Target, a bacterial YkgJ family cysteine cluster protein: MANWQCVKQCGACCNLDPAERPDLEEYLLPEELELYLSMVGKDGWCINFDHDTRECQIYPNRPRFCRVEVEAFQDMYGIEPEELNDFAIDCCRQQIEGVYGDRSLEMLRFDKAVGI

Starting nanobody, numbered sequentially along the chain: EVQLVESGGGLVQPGGSLTLSCAASGFTLSISTMAWYRQAPGKKRELVAYILSSGFTKYMDSVKGRFTISRDNAKNSVYLQMNSLRAEDTAVYYCAKIEIPLGVSLLKSKHYWGQGTLVTVSS

Modelled complex:
């Protein structure tokens, strides 16, 4: 019964460090890859991520690769619509694990919000 | 450290069945996407099946209806039930913890592997 949602002030998806994502060209169109790389700050975090508020400054206008949408995920990851919810939860949990740890407050908040 | 130990492989006749087990430690299994891969002699390692933390499963077409992946978080274990085995299923089977859950590149999710367990399907 878990239902994916973007948890406010999580920030995990805003860690764009290319060293953690060596296969980006397999998922992103050439122009999307260019945009992605242009968003990577010196510390690996997105330049649009505000570390004080822990919010994306362009949230309503995020690029496709920052949104959980069936067409984008099907194109980027080859998943079927019926697995989108569960797949997105795993993507977020694994990103949170990598950025903050599996016992982090961010993980606990995410799990509670989605009904785990 | 992440540790994955496969067992249950062996010699089996065509049409037979085997259950592979993967004992996991060093990470939280319940939040992890887990998979089975296989590598036949002279071939590249290929994804067989994966299971999301929710229990959602996906299989390569050639094993659908014959293989079942499952997990038991309480026992820190992942399983692959293989039925109606065929000669082309002969391979070393590997349990994997998926580090980057990017669907298209699950074939490239390979940072944490066990040593493998050999399955030979031969009459």
């Amino acid at each position: 019964m878990a239902n994916w949602q973007c948890v406010k002030q999580c920030g995990a998806c805003c860690n764009l460090d290319p060293a953690e994502r060596p296969d980006l060209e397999e998922y992103l169109l050439p122009e999307e890859l260019e945009l992605y790389l242009s968003m990577v700050g010196k510390d690996g975090w997105c330049i649009n991520f505000d570390h004080d508020t822990r919010e994306c400054q362009i949230y309503p206008n995020r690029p496709r690769f920052c949104r959980v949408e069936v067409e984008a995920f099907q194109d980027m990851y080859g998943i079927e619509p019926e697995e989108l919810n569960d797949f997105a939860i795993d993507c977020c949990r694994q990103q949170i694990e990598g950025v903050y740890g599996d016992r982090s407050l961010e993980m606990l908040r995410f799990d509670k919000a989605v009904g785990i | 450290e992440v540790q994955l130990v496969e067992s249950g492989g062996g010699l089996v006749q065509p049409g037979g069945s085997l259950t592979l087990s993967c004992a996991a430690s060093g990470f939280t299994l319940s939040i992890s996407t887990m998979a089975w891969y296989r590598q036949a002699p002279g071939k590249k390692r290929e994804l067989v099946a994966y299971i999301l933390s929710s229990g959602f499963t996906k299989y390569m077409d050639s094993v659908k209806g014959r293989f079942t992946i499952s997990r038991d978080n309480a026992k820190n274990s992942v399983y692959l039930q293989m039925n109606s085995l065929r000669a082309e299923d002969t391979a070393v089977y590997y349990c994997a913890k998926i580090e980057i859950p990017l669907g298209v590149s699950l074939l490239k999710s390979k940072h944490y592997w066990g040593q493998g367990t050999l399955v030979t399907v031969s009459s």

All structures and outcomes here were computed predictions, not laboratory measurements.

## Variant 1: S54G

In the binder's CDR2, S54 lay against target D86 and hydrogen-bonded to it. Predicted affinity decreased with glycine, and the starting design was kept. G54 only grazed target D86 and D90, suggesting that the serine hydroxyl had been a useful partner for the carboxylate.

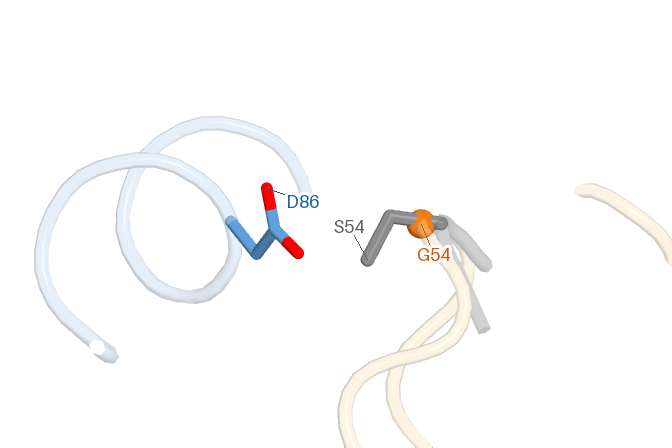
S54G beside target D86, with the old side chain in gray, the new residue in orange and the target in blue. The close-ups each come from a single predicted structure, whose polar contacts are dashed; some don't hold up in repeat predictions, and the text doesn't count them.

## Variant 2: L52H

Binder L52, also in CDR2, rested on target D86, F87 and D90. Histidine left predicted affinity about the same and was not adopted. It kept those contacts and added hydrogen bonds to target E83 and D90, while binder K108 lost its salt bridge to target E26. That loss, or the cost of burying a polar ring, may have offset the new bonds.

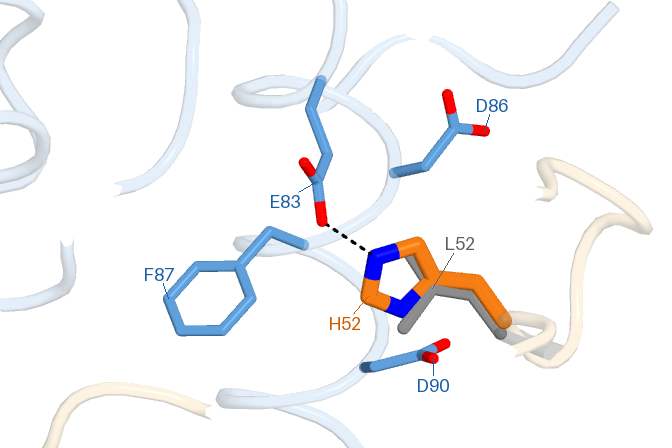
L52H with target E83, D86, F87 and D90.

## Variant 3: I100L/L102F

In CDR3, binder I100 had only marginal contact with target Q94, and L102 leaned on target Y27. The pair was predicted to bind better and became the best design so far.

The binder shifted, and L100 settled against target F87, D90 and C91, with a backbone hydrogen bond to Q94. F102 lightly touched target C13 and C91. Leucine branches farther from the backbone than isoleucine and may have fitted this partly nonpolar patch better, but neither substitution was tested alone.

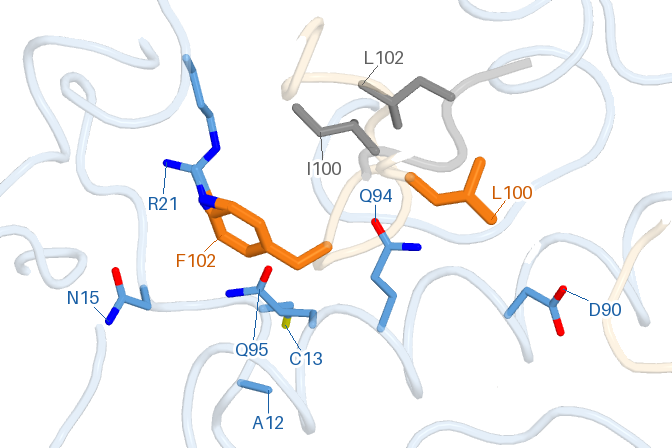
I100L/L102F near target C13, R21, D90, Q94 and Q95, with the old binder laid onto the new pose.

## Variant 4: F56V/E99L

Binder F56 in CDR2 covered target E82, E83 and D86, whereas E99 in CDR3 just reached target Q94. This variant underperformed the best design so far in silico and was dropped. V56 retained only a faint contact with D86, and L99 stayed marginal. The pose moved, separating binder Y50 from target E83. Losing the broad aromatic face was a plausible cause, although E99L could have contributed.

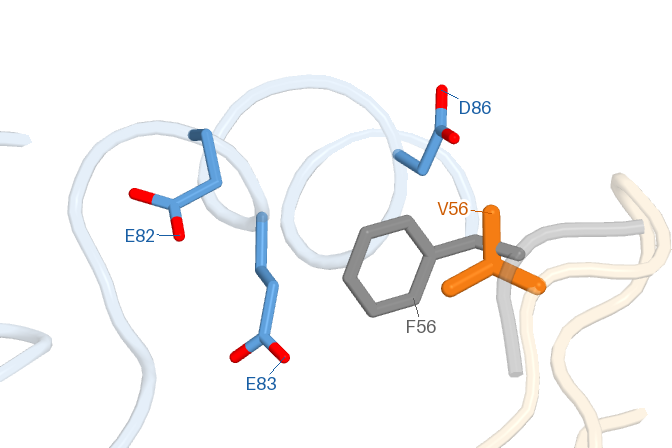
F56V with target E82, E83 and D86.

## Variant 5: L52K

Lysine replaced the binder leucine that sat on target D86, F87 and D90. Predicted affinity decreased sharply, so L52 stayed. The complex could not be modelled reliably. Despite the nearby acids, this site may have been too enclosed for a charged amine, while accommodating leucine or a largely neutral histidine.

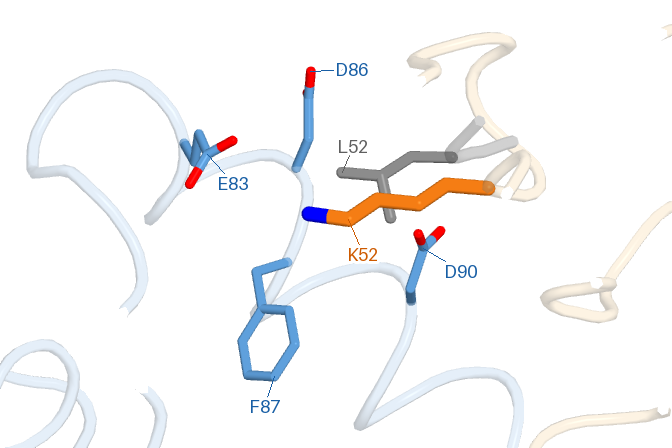
L52K with target E83, D86, F87 and D90.

## Variant 6: S105R

In the best design so far, CDR3 residue S105 had no consistent partner on the target. Arginine was expected to make little difference and was not kept. It brushed target Y27, and binder K108 regained its salt bridge to target E26. The new side chain probably remained too exposed to matter.

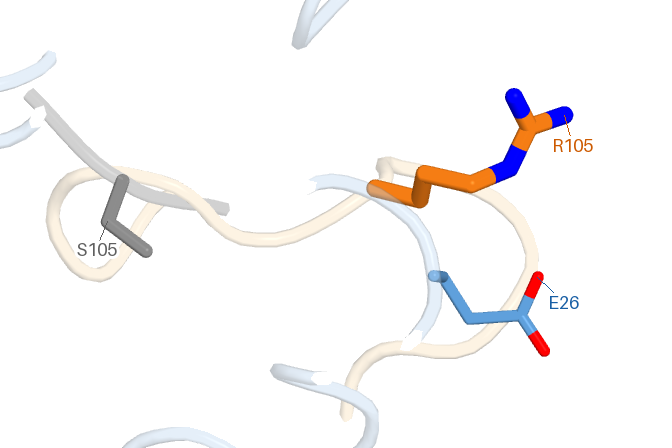
S105R with target E26, the old binder superimposed on the new pose.

## Variant 7: L52K/I98T

Binder L52 contacted target D86, F87 and D90, and I98 in CDR3 made a backbone hydrogen bond to target Q94. The combination was predicted to bind far worse and was discarded. No dependable pose emerged. L52K had been similarly damaging alone, so it could account for the result, leaving the effect of I98T unknown.

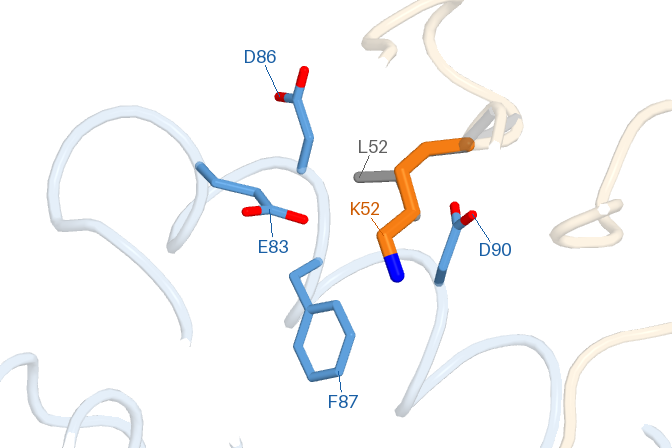
L52K laid onto the earlier design's pose, with target E83, D86, F87 and D90.

## Variant 8: L100V

Binder L100 lay against target F87, D90 and C91 and formed a backbone hydrogen bond to Q94. Shortening it to valine was expected to hurt, and leucine was retained. V100 kept the bond and touched F87, C91 and Q94, but no longer rested on D90. A shorter side chain, branched near the backbone, probably filled the site less well.

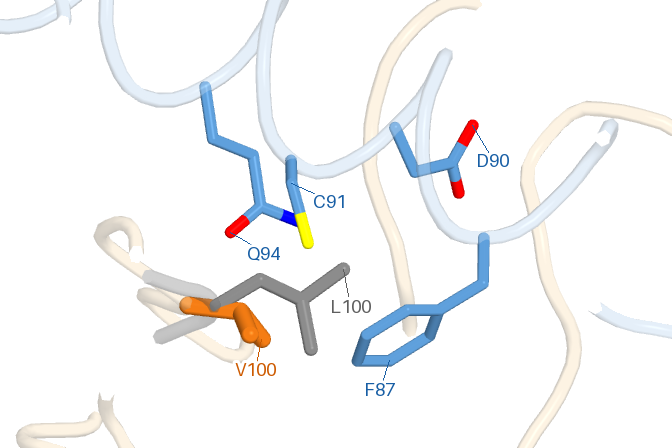
L100V with target F87, D90, C91 and Q94.

## Variant 9: K58Y/L107W

Binder K58 in CDR2 formed a salt bridge with target E83 and a hydrogen bond to the backbone of target G78. L107 in CDR3 skimmed target E20 and R21. Together the substitutions decreased predicted affinity, and the pair was set aside. W107 lay against target Y27, but Y58 found no stable partner. Loss of the lysine's polar contacts seemed the likelier cause, though this variant alone could not establish that.

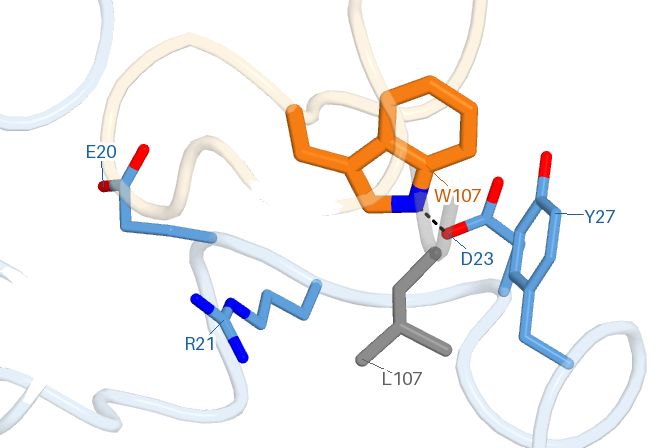
L107W with target E20, R21, D23 and Y27, the old binder laid onto the new pose.

## Variant 10: L107W

Here tryptophan was the only change, replacing the binder leucine loosely adjoining target E20 and R21. Predicted affinity was essentially unchanged, and L107 stayed. W107 made only glancing contact with target Y77. This neutral result pointed to K58Y as the harmful part of the previous pair.

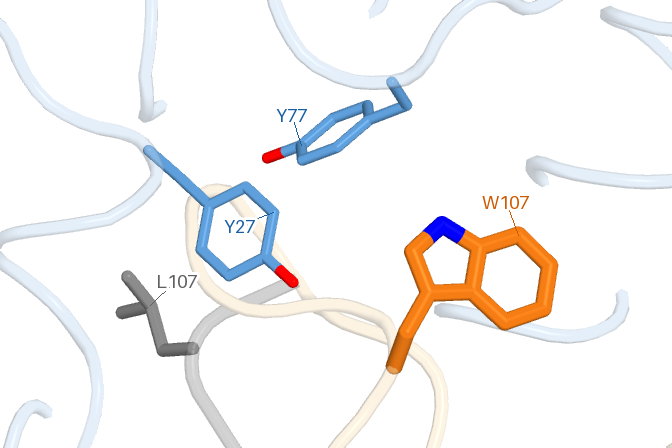
L107W with target Y27 and Y77, the old binder laid onto the new pose.

## Variant 11: K58G/L107K

Glycine replaced the binder lysine that engaged target G78 and E83, and lysine replaced the leucine near target E20 and R21. The variant underperformed by a wide margin in silico and was not pursued. Its placement on the target was uncertain. Removal of the K58 side chain fitted the earlier evidence, but added backbone flexibility or the new charge at 107 may also have mattered.

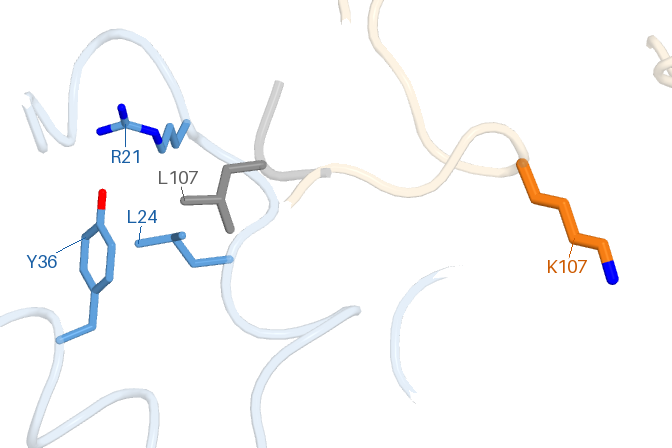
L107K laid onto the earlier design's pose, with target R21, L24 and Y36.

## Variant 12: L107Y

Binder L107, at the fringe of target E20 and R21, became tyrosine. The variant was predicted to bind about as well as the best design so far and did not replace it. Y107 had no lasting contact, and a shift in pose traded some interactions elsewhere for others. As with tryptophan, an aromatic ring seemed to have little to gain here.

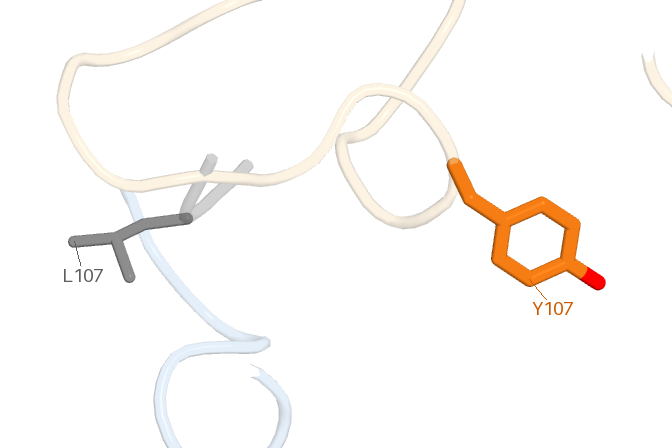
L107Y with the old binder laid onto the new pose and no target residue close enough to draw.

## Variant 13: L100G

Glycine removed the binder side chain seated on target F87, D90 and C91. Predicted affinity decreased, so L100 was kept. G100 scarcely reached C91, and as the pose moved, binder Y50, L52 and F56 each lost some packing. Together with the valine result, this suggested that leucine's bulk helped seat the binder, including CDR2.

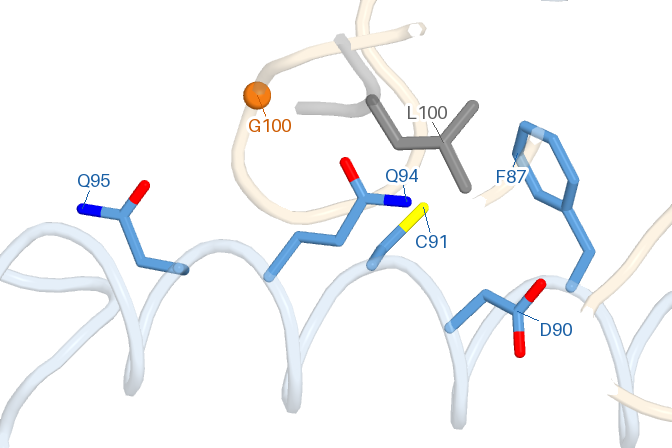
L100G with target F87, D90, C91, Q94 and Q95.

## Variant 14: I31D/L100K

Binder I31 in CDR1 rested on target R93 and E97, and L100 occupied the patch at target F87, D90 and C91. Charging both positions was expected to hurt greatly, and neither change was retained. There was no trustworthy pose to inspect. Aspartate near E97 and lysine on a partly nonpolar surface were both plausible liabilities, but their effects could not be separated.

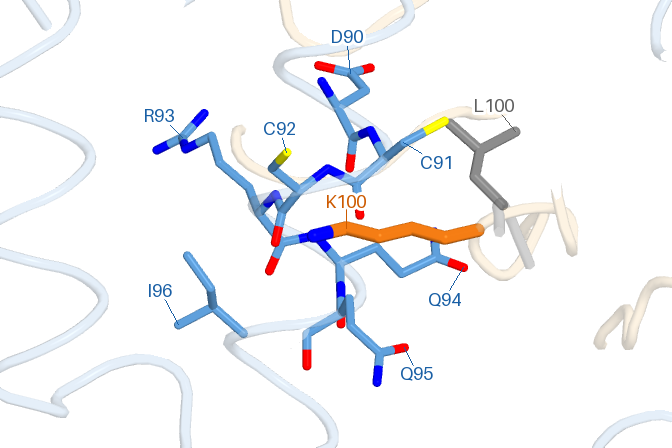
L100K laid onto the earlier design's pose, with target D90 through I96.

## Variant 15: S54H

Histidine replaced the binder serine that touched and hydrogen-bonded to target D86. The variant roughly matched the best design so far in silico and was not carried forward. H54 hydrogen-bonded to target D86 and D90 and reached I89 and I116. In the shifted pose, however, binder L52 lost its packing against target F87, and F56 against target E82. Since serine and histidine both served where glycine had not, a hydrogen bond to D86 probably mattered more than size.

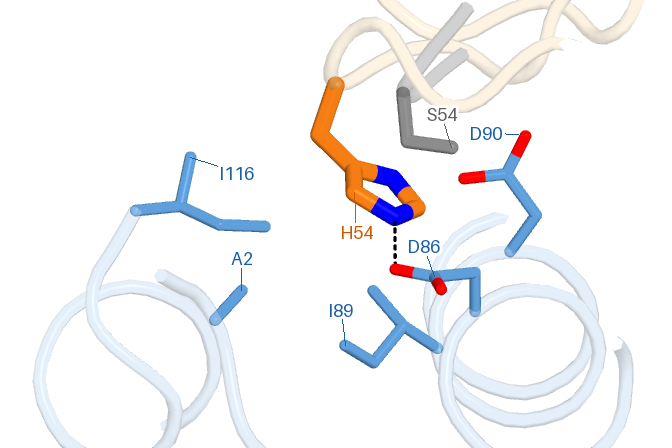
S54H with target A2, D86, I89, D90 and I116.

## Variant 16: I31Y/F102H

Binder I31 lay along target R93 and E97, while F102 lightly contacted target C13 and C91. A large decrease in predicted affinity ruled out this pair. Y31 kept R93 but exchanged E97 for target D102. Binder H102 met target C66 and made a backbone hydrogen bond to target R21. These contacts did not explain so large a loss, though extra bulk at 31 or polarity at 102 may have been responsible.

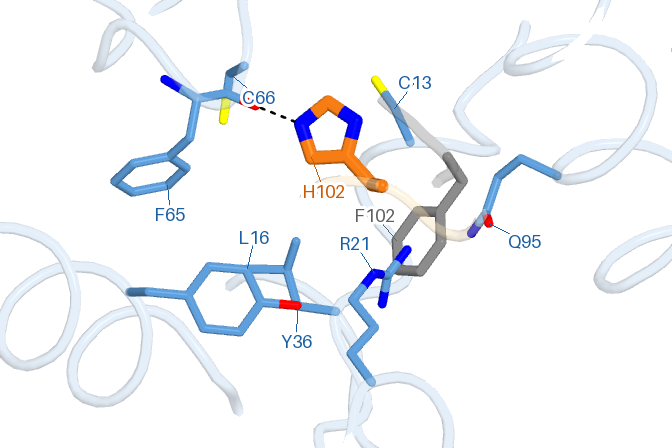
F102H among target residues including C13, R21, F65, C66 and Q95.

## Variant 17: Y50A/P101L

Binder Y50 in CDR2 touched and hydrogen-bonded to target E83, and P101 in CDR3 sat against target Y77. The variant was predicted to bind much worse and was abandoned. No binding arrangement could be assigned with confidence. It may have suffered from losing the tyrosine's hold on E83, from a reshaped CDR3, or from both.

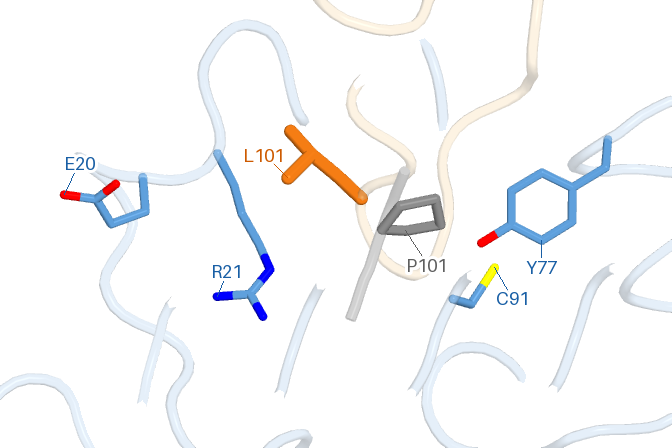
P101L with target E20, R21, Y77 and C91.

## Variant 18: P101R

Arginine replaced the binder proline next to target Y77. Predicted affinity increased, and P101R joined I100L/L102F in the best design so far.

R101 formed a salt bridge with target E20. The pose shifted, giving backbone hydrogen bonds from binder F102 to target R21 and from binder I31 to target Q94. Q94 also gained a bond to binder T33 while losing the one to I98. The charge pair was a likely source of the gain, and releasing proline's backbone constraint may have helped the loop settle.

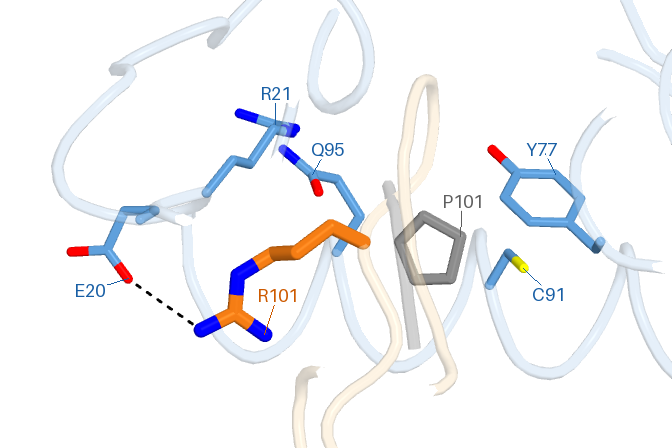
P101R with target E20, R21, Y77, C91 and Q95.

## Variant 19: I31H/L106R

Binder I31 contacted target R93 and E97 and made a backbone hydrogen bond to Q94. L106 in CDR3 only grazed target Y27 and F87. The pair underperformed in silico and was not adopted. H31 hydrogen-bonded to target R93 and D102 but gave up E97 and Q94, and R106 had no persistent contact. Isoleucine may have better suited the aliphatic stems of R93 and E97, although L106R could have shared the blame.

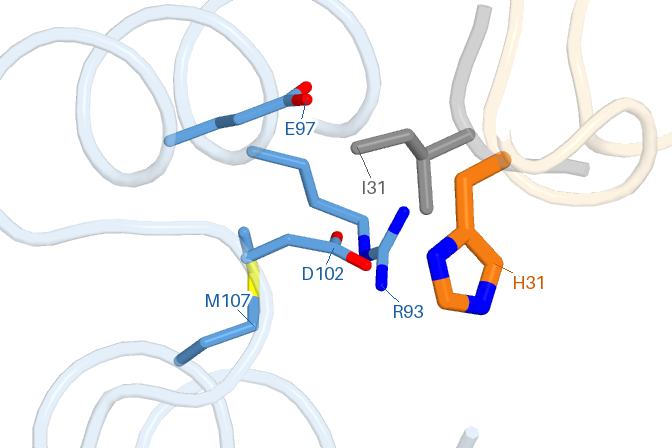
I31H with target R93, E97, D102 and M107.

## The final design and what the predictions favored

The best design overall carried I100L/P101R/L102F: EVQLVESGGGLVQPGGSLTLSCAASGFTLSISTMAWYRQAPGKKRELVAYILSSGFTKYMDSVKGRFTISRDNAKNSVYLQMNSLRAEDTAVYYCAKIELRFGVSLLKSKHYWGQGTLVTVSS

It was predicted to bind far better than the starting nanobody, with moderate confidence in the modelled interface.

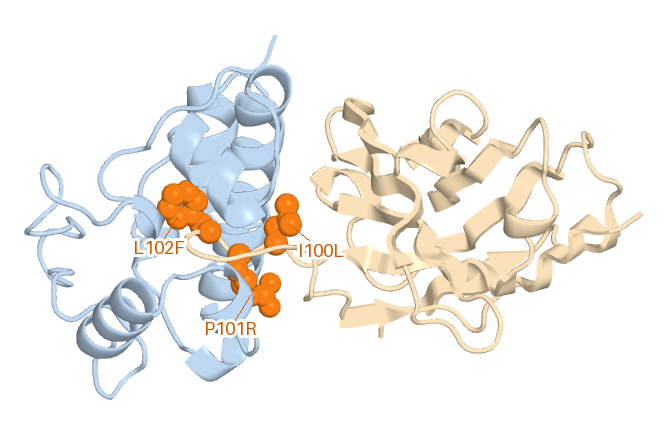
The final complex, with the target in pale blue, the binder in pale orange and the side chains of I100L/P101R/L102F as orange spheres.

In CDR3, the predictions favored leucine at 100 against target F87, D90, C91 and Q94, and arginine at 101 to reach target E20. In the final model, binder F102 nestled among target C13, C66, V68, C91, C92 and Q95, a setting suited to a nonpolar ring, though its contribution was never isolated. Arginine at 105 and aromatics at 107 brought no predicted benefit.

Along the target's acidic helix from E82 to D90, the predictions favored keeping the original CDR2. That meant leucine at 52 (with histidine tolerated), a hydrogen-bond donor at 54 and lysine at 58 for target E83 and G78. Aromatics at 50 and 56, and isoleucine at 31 in CDR1, also appeared worth preserving, on the evidence of paired substitutions only. Binder T28, T33 and S53 supplied hydrogen bonds but were never varied.

The predictions argued most directly against lysine at 52, glycine at 54 and smaller side chains at 100, and less directly against replacing K58 or putting charges at 31 and 100.